The target is a kinase domain protein from Tetrahymena thermophila, possibly just one domain of it: MLILSALQKCQKITNLTLHLSQSNVNLDLAKIIASALEKCQNITNLTLDLRQNNLSQGEQKVIYDQLKNTLKKAKEITVKI

The starting binder is an antibody Fv, numbered sequentially along each chain: VH: QVQLVQSGAEVKKPGSSVKVSCKASGGTISRLGISWVRQAPGQGLEWMGWILPIIGLTNYAQKFQGRVIITADESSNTAYMELNSLKSEDTAVYYCAKDLNDETDGELKYRPLGLDIWGQGTMVTVSS VL: DIVLTQTPLSLPVSLGDQASISCRSSQSLVYSDGDNMLHWYLQKPGQSPKLLIYKASNRFSGVPDRFSGSGSGTDFTLKISRVEAEDLGVYFCSQSLGFDQQTFGAGTKLELK

Predicted starting complex, target first:
């Protein structure tokens, strides 16, 4: 019962934007955020705004690849650095 | 419209812990950004930390790091703030408050845009 | 840490007066998209704070148009064009530039002369 309720609420979201600029989000925290999105299986559009967190292009690719693996229905994934 | 209702006043001894509850109605706690803010008697507002339950993301003000634990329980639609190792200077009214978010059916844009709905506050008194 | 300095700390008025409250930030509050992440609250005696203005100049739903916010970067102003009795209380500015720290000004008490 509890698990079904949580999945239904998360599964109603198709478009998610998280504004986490200037928020001291390092690679480890960004990967935790990416893993948590596994609960939201119906996301088709994701924007993760991580500008001004001192993330490199290589780190952006790691985050992007993890999100792509996690969000199987995603049509667009944007990771801003 | 979302409403936030907090647990009742508490009197605590130094060194103990308190856990304040914040129950949401008219909305789903998992889609809300929830902050905890305290106000000592006659003083201003002090941000303690925040949770975004949909992804389980928490952050705490450095002053409270290691003493505060903020959680949410989706089954009871309730957020919690636990403050450990209480001192007399922790005597305050503790508020939960939700972030102003843009959301529609199927879309959530989370951005910390200020705190639009506040609980009624919970007085916590720490005395010997 | 971002420090918000409010002036004045106490503002005595007569009903019908214009009131102006300043909030100055130790750092720019401009977010990556250009928005100013400064907000204003009113706390009436015995009540929880209530949001008045978000992002420097946007009135929250239900807030009368006699309230206006202005400013950018580090200097911000809340103005009340005609003070009413229901406007008395303590005004706080706050910033939410990053999710890792939110801070409040010390407050400005708007009170009758």
């Amino acid at each position: 019962m509890l698990i079904l309720s949580a999945l239904q609420k998360c599964q109603k979201i198709t478009n998610l934007t998280l504004h986490l600029s200037q928020s001291n989000v390092n690679l480890d925290l960004a990967k935790i955020i990416a893993s948590a999105l596994e609960k939201c299986q119906n996301i088709t559009n994701l924007t993760l705004d991580l500008r001004q967190n001192n993330l490199s292009q290589g780190e952006q690719k790691v985050i992007y690849d993890q999100l792509k693996n996690t969000l199987k229905k995603a049509k667009e994934i944007t990771v801003k650095i | 419209q979302v409403q936030l209702v907090q647990s009742g006043a508490e009197v605590k001894k130094p060194g103990s812990s308190v856990k304040v509850s914040c129950k949401a109605s008219g909305g789903t706690i998992s889609r809300l950004g929830i902050s905890w803010v305290r106000q000592a008697p006659g003083q201003g507002l002090e941000w303690m930390g925040w949770i975004l339950p949909i992804i389980g993301l928490t952050n705490y003000a450095q002053k409270f790091q290691g003493r505060v634990i903020i959680t949410a329980d989706e089954s009871s639609n309730t957020a919690y703030m636990e403050l450990n190792s209480l001192k007399s200077e922790d005597t305050a009214v503790y508020y939960c408050a939700k972030d102003l978010n843009d959301e529609t059916d199927g879309e959530l844009k989370y951005r910390p845009l200020g705190l639009d709905i506040w609980g009624q506050g919970t007085m916590v008194t720490v005395s010997s | 840490d971002i420090v918000l300095t409010q002036t004045p700390l106490s503002l005595p008025v007569s009903l019908g007066d214009q009131a102006s409250i300043s909030c100055r930030s130790s750092q720019s509050l401009v977010y990556s998209d250009g928005d100013n992440m400064l907000h204003w609250y009113l706390q009436k005696p015995g009540q929880s704070p209530k949001l008045l203005i978000y992002k420097a100049s946007n009135r929250f739903s239900g807030v009368p148009d006699r309230f206006s916010g202005s400013g950018s970067g580090t200097d911000f102003t809340l103005k009340i064009s005609r003070v009413e009795a229901e406007d008395l209380g303590v005004y706080f500015c706050s910033q939410s530039l990053g999710f890792d720290q939110q801070t409040f000004g010390a407050g400005t008490k708007l009170e009758l002369k």

The site centres on a target strand running from Asn15 to His19. Heavy-chain CDR-H3 lies alongside it, making backbone hydrogen bonds through Gly106, Leu108 and Tyr110. CDR-H1 touches target Lys9, CDR-H2 meets aliphatic side chains, and the light chain reaches the polar target loop from Ser21 to Asn24. All structures and binding effects described here are computed, not measured. Each variant is compared with its parent, the best design up to that point.

Light-chain Phe99 to Ala is predicted to be helpful. This CDR-L3 residue gives up its packing against target Leu20 but keeps its backbone hydrogen bond to target Ser23. The ring is evidently dispensable, although the contacts do not explain the gain. This variant becomes the parent.

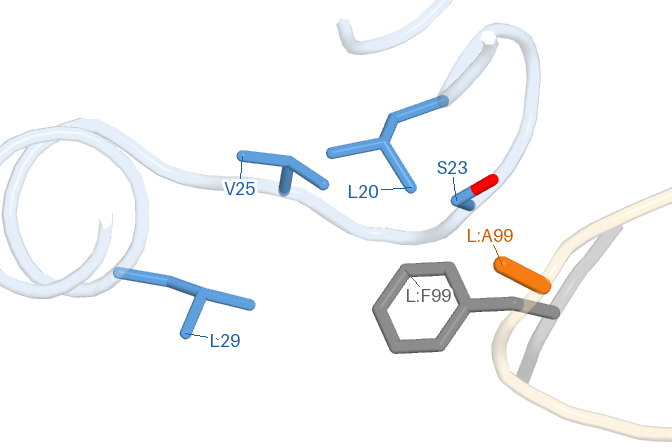
Light-chain Phe99 to Ala near target Leu20 and Ser23, with the old side chain gray, the new one orange and target residues blue. Each close-up shows one of several predicted models, with close polar atoms joined by dashes; the text counts only contacts that most of the models share.

Light-chain Val30 to Arg, together with light-chain Ala99 to Met, gives a poorer predicted binder. Valine grazes target Gln22, whereas arginine finds no lasting partner. Methionine restores packing on target Leu20, so regaining that contact does not ensure a better design. Either replacement could be responsible, and neither is kept.

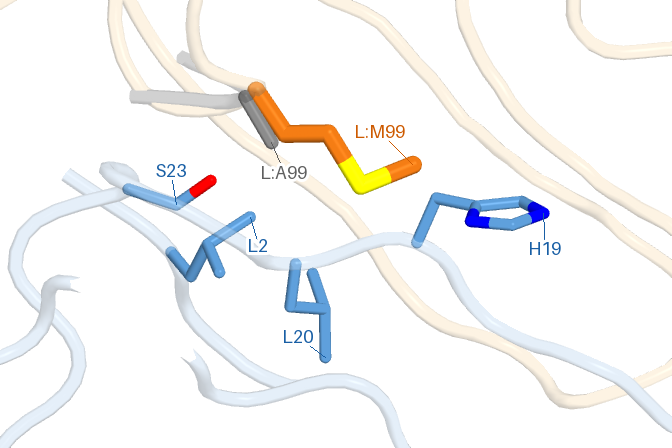
Light-chain Ala99 to Met, with target His19, Leu20 and Ser23.

Heavy-chain Ser30 to Lys is predicted to impair binding. The serine has no stable contact, while the lysine lies against target Lys9. The pose shifts, and light-chain Ser32 loses its hydrogen bond to target Ser21. Bringing two positive charges together may be the cause.

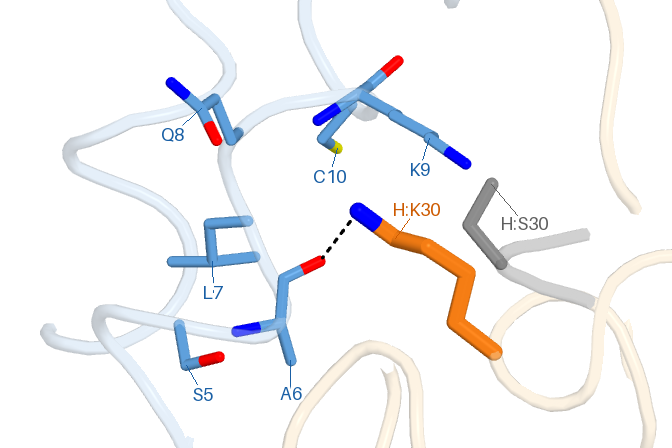
Heavy-chain Ser30 to Lys beside target residues Ser5 to Cys10.

With heavy-chain Tyr110 to Ser, the modelled interface deteriorates sharply. Tyrosine pairs through its backbone with target Thr17 and His19, but the variant cannot be placed on the target with confidence. Serine has the same backbone groups, which suggests that the pairing needs support from a large side chain.

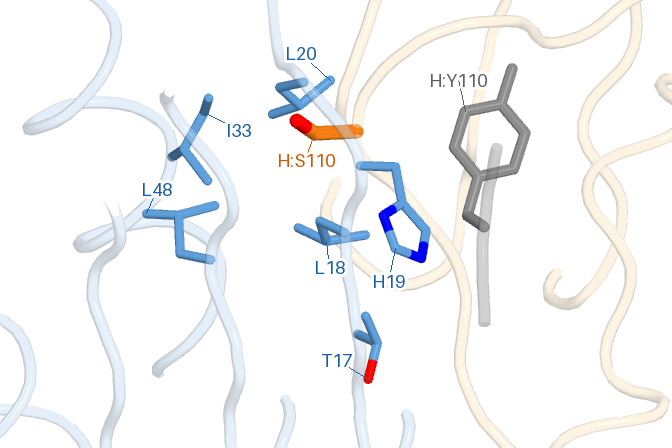
Heavy-chain Tyr110 to Ser, overlaid on the parent's pose, with target Thr17, Leu18 and His19.

Heavy-chain Ile55 to Trp is predicted to be very harmful. Isoleucine packs against target Leu37, and with tryptophan no reliable pose emerges. Both are hydrophobic, but the broad, rigid indole may not fit the available space.

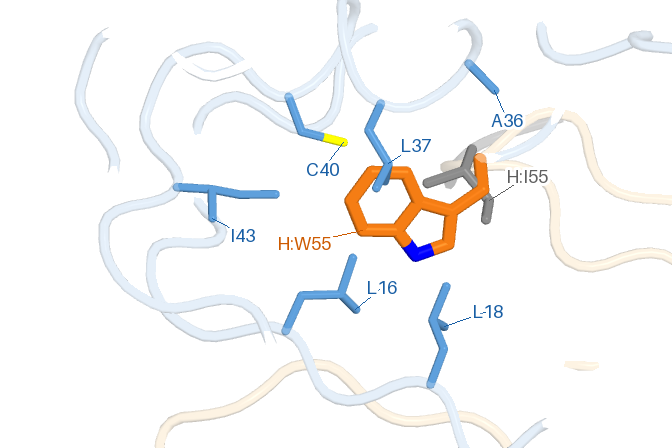
Heavy-chain Ile55 to Trp, overlaid on the parent's pose, with target Leu16, Leu18 and Leu37.

Light-chain Val30 to Glu plus light-chain Asp100 to Gln is predicted to be harmless, with no clear benefit. Glutamate brushes target Gln22 as valine does. Glutamine retains the hydrogen bond to target Asn24, suggesting that this bond needs no negative charge, but loses the packing on target Ser23. Heavy-chain Leu57 and Asn59 also gain contact with target Met1. The parent stays.

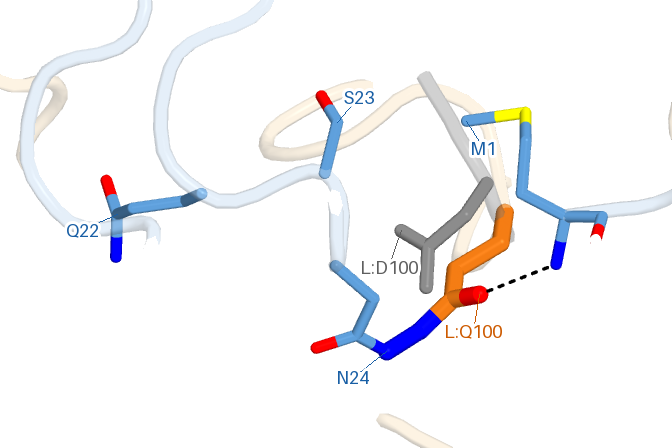
Light-chain Asp100 to Gln, with target Gln22, Ser23 and Asn24.

Light-chain Gly98 to Asp makes a far poorer predicted binder. Glycine only skims target Ser21, Gln22 and Ser23, yet the variant has no dependable pose. A side chain here may crowd the target loop or restrict a CDR-L3 conformation that glycine allows.

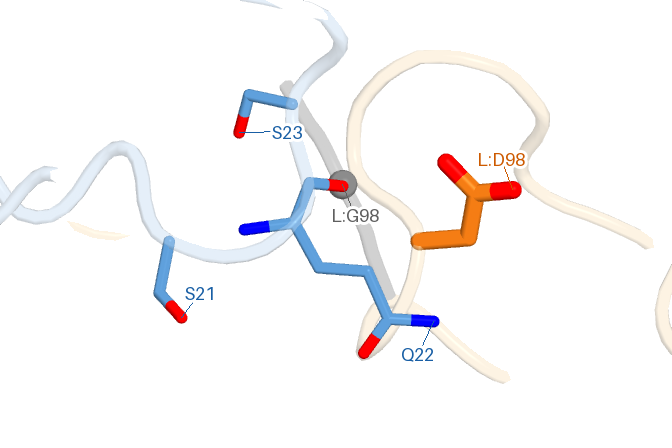
Light-chain Gly98 to Asp, with target Ser21, Gln22 and Ser23.

Heavy-chain Ser30 to Thr, combined with light-chain Gly98 to Gln, is predicted to be harmful. Threonine makes marginal contact with target Ser5 and Ala6, and glutamine packs on target Gln22. The pose moves, however: light-chain Leu97 loses target Gln22, while heavy-chain Ile55 and Leu57 lose target Leu37 and Ile33, respectively. This fits a need for glycine, though the threonine may contribute.

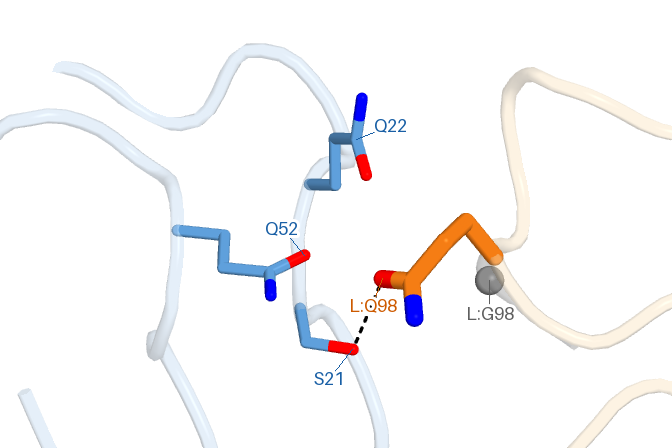
Light-chain Gly98 to Gln, with the parent overlaid on the new pose, beside target Ser21, Gln22 and Gln52.

When heavy-chain Lys109 to Leu accompanies heavy-chain Tyr110 to Met, the modelled interface deteriorates. Leucine keeps the lysine's packing on target Thr17 and adds target His19. Methionine holds the backbone bond to target Thr17 but loses the one to His19. A flexible chain may brace the strand less well than a ring, although the two effects cannot be separated.

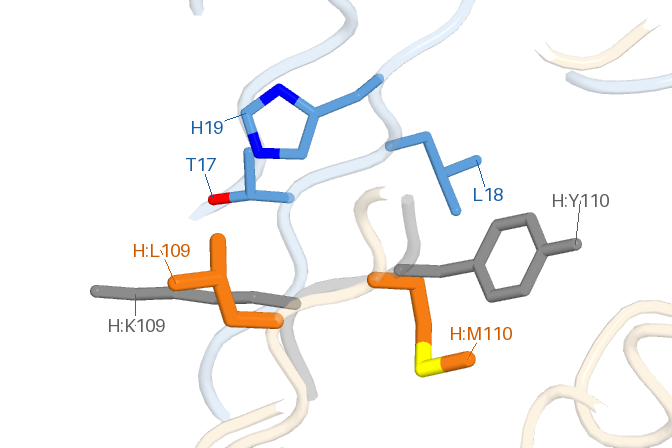
Heavy-chain Lys109 to Leu and Tyr110 to Met, with target Thr17, Leu18 and His19.

Three heavy-chain replacements, Ile54 to Gln, Gly106 to Ile and Lys109 to Leu, are together predicted to impair binding severely. In the parent, these positions respectively pack on target Cys10 and Ile13, hydrogen-bond to target Thr14 and Asn15, and touch target Thr17. The variant yields no trustworthy pose. Leucine still allows a pose in the preceding variant, so suspicion falls more on the polar glutamine in a hydrophobic contact or the branched residue replacing glycine.

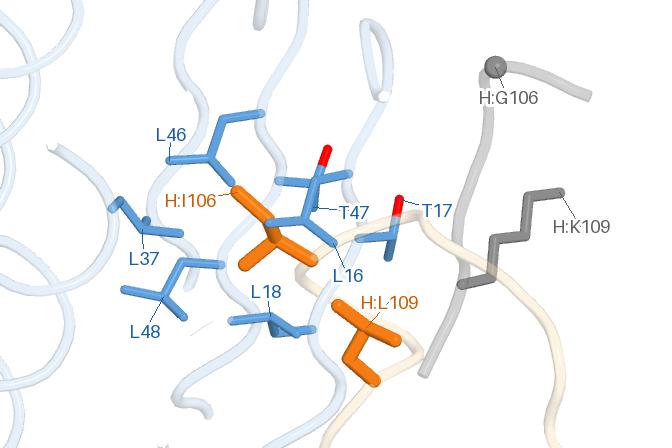
Heavy-chain Gly106 to Ile and Lys109 to Leu, overlaid on the parent's pose, with target Leu16, Thr17 and Leu18.

Heavy-chain Ile55 to Thr is a poorer predicted binder. The smaller, more polar side chain touches target Leu18 in place of Leu37. Taken with the tryptophan result, this suggests that the leucine-rich surface prefers a medium-sized aliphatic partner.

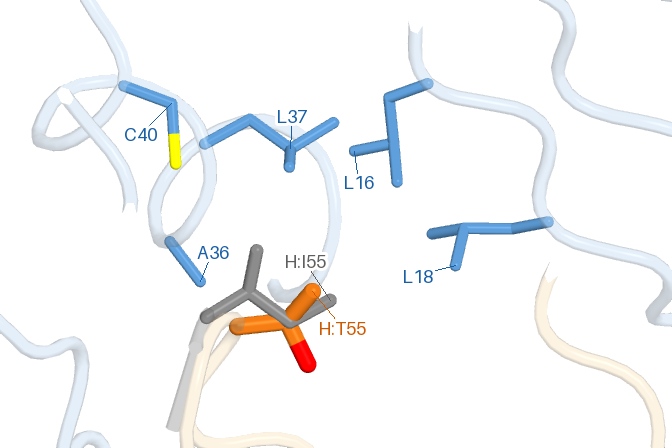
Heavy-chain Ile55 to Thr, with target Leu16, Leu18 and Leu37.

Heavy-chain Tyr110 to Phe, paired with heavy-chain Pro112 to Arg, is predicted to improve binding. Phenylalanine preserves both backbone bonds and adds packing on target Leu18. Proline scarcely reaches target His19, whereas arginine hydrogen-bonds to its backbone. Light-chain Tyr31 and Ser32 gain hydrogen bonds to target Asp49, though the serine loses its bond to target Ser21. A less polar ring and a new hydrogen-bond donor could each help, and both pass into the new parent.

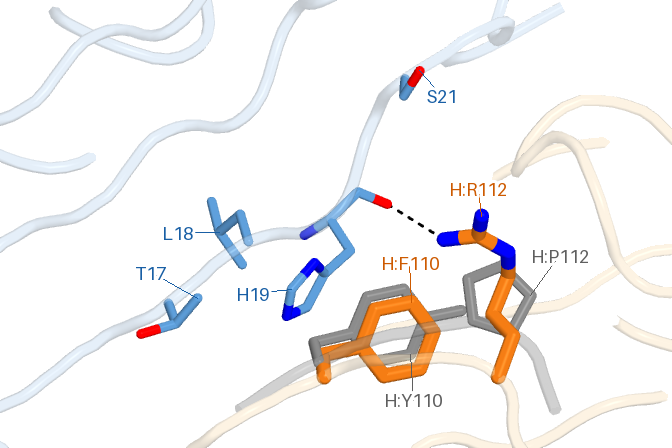
Heavy-chain Tyr110 to Phe and Pro112 to Arg, with target Thr17, Leu18 and His19.

With heavy-chain Arg31 to Asp, Asn59 to Thr and Lys109 to Ser, the modelled interface improves. Arginine only grazes target Ile13, but aspartate forms a salt bridge with target Lys9. Threonine packs on target Met1, where asparagine has no steady contact, and serine exchanges packing on target Thr17 for a hydrogen bond to target His19. Heavy-chain Ile54 gains a backbone bond to target Leu7, while heavy-chain Phe110 loses its bond to target His19. The charge reversal is a plausible contributor, but no replacement is tested alone. All three are carried forward.

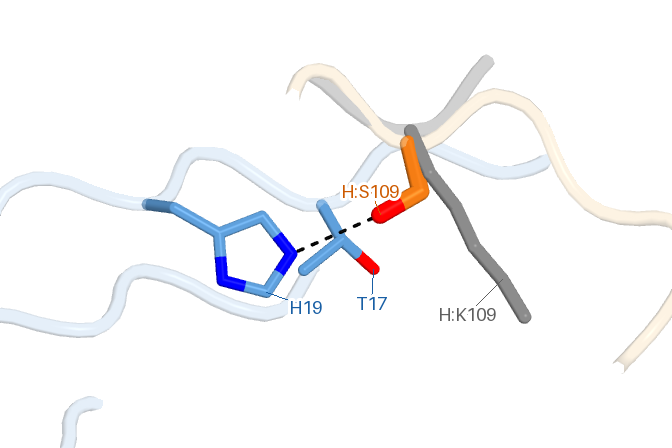
Heavy-chain Lys109 to Ser, with target Thr17 and His19.

Heavy-chain Thr28 to Val with heavy-chain Phe110 to Leu is predicted to be harmful. Valine touches target Lys9 just as threonine does. Leucine keeps the backbone bond to target Thr17 but lacks the ring's packing on target Leu16 in this parent, and heavy-chain Thr58 loses its backbone bond to target Leu2. The result again points toward an aromatic residue, without clearing the valine.

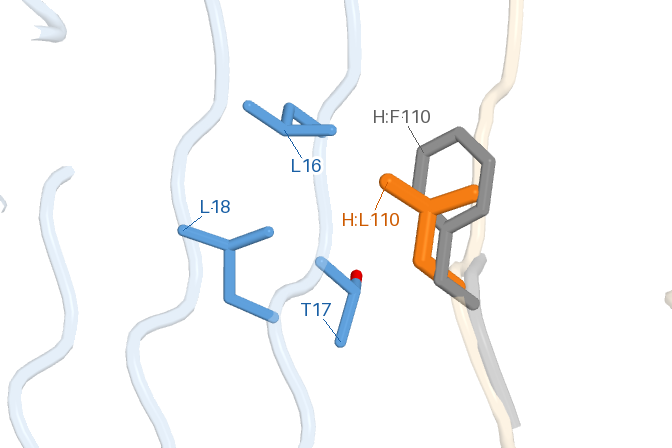
Heavy-chain Phe110 to Leu, with target Leu16, Thr17 and Leu18.

Heavy-chain Leu52 to Met, heavy-chain Pro53 to Phe and light-chain Gly98 to Arg produce a much poorer predicted binder. Methionine packs more fully on target Leu18, and arginine packs on target Gln22 and hydrogen-bonds to its backbone. Phenylalanine, however, loses proline's contact with target Leu7. The heavy-chain Asp31 salt bridge and the heavy-chain Ile54 backbone bond also disappear. A reshaped CDR-H2, the loss of the light-chain glycine, or both may be responsible.

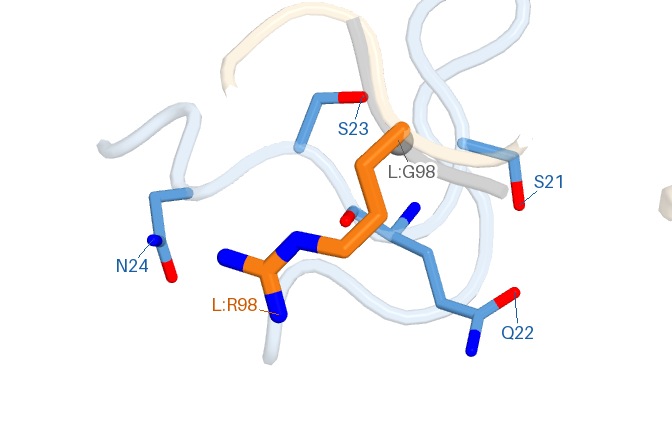
Light-chain Gly98 to Arg beside target residues Ser21 to Asn24.

The best design carries light-chain Ala99 and heavy-chain Asp31, Thr59, Ser109, Phe110 and Arg112. It is a far better predicted binder than the starting Fv, with a confidently modelled interface: VH: QVQLVQSGAEVKKPGSSVKVSCKASGGTISDLGISWVRQAPGQGLEWMGWILPIIGLTTYAQKFQGRVIITADESSNTAYMELNSLKSEDTAVYYCAKDLNDETDGELSFRRLGLDIWGQGTMVTVSS VL: DIVLTQTPLSLPVSLGDQASISCRSSQSLVYSDGDNMLHWYLQKPGQSPKLLIYKASNRFSGVPDRFSGSGSGTDFTLKISRVEAEDLGVYFCSQSLGADQQTFGAGTKLELK

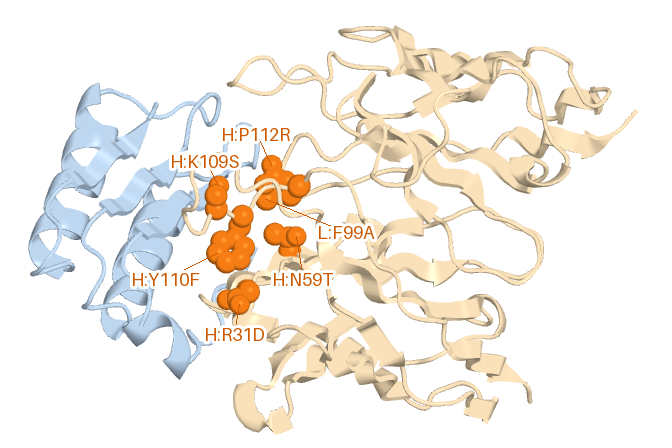
The final complex, with the target pale blue, the binder pale orange and side chains that differ from the start as orange spheres.

The predictions favor a binder that pairs its backbone with the target strand at Thr17, supported by an aromatic ring at heavy-chain position 110 and hydrogen bonds to target His19 from heavy-chain Ser109 and Arg112. Near target Lys9, they favor an acidic partner such as heavy-chain Asp31 and disfavor an added lysine. CDR-H2 is best left with Pro53, Ile54 and Ile55, meeting target Leu7, Cys10 and Leu18 while its backbone bonds to the target's N-terminal segment. Against the polar target loop, the preference is for glycine at light-chain position 98, a small residue at 99 and a hydrogen-bonding one at 100. Several of these preferences rest on combined replacements. The clearest things to avoid are serine at heavy-chain 110, a bulky or polar residue at heavy-chain 55, and an added side chain at light-chain 98.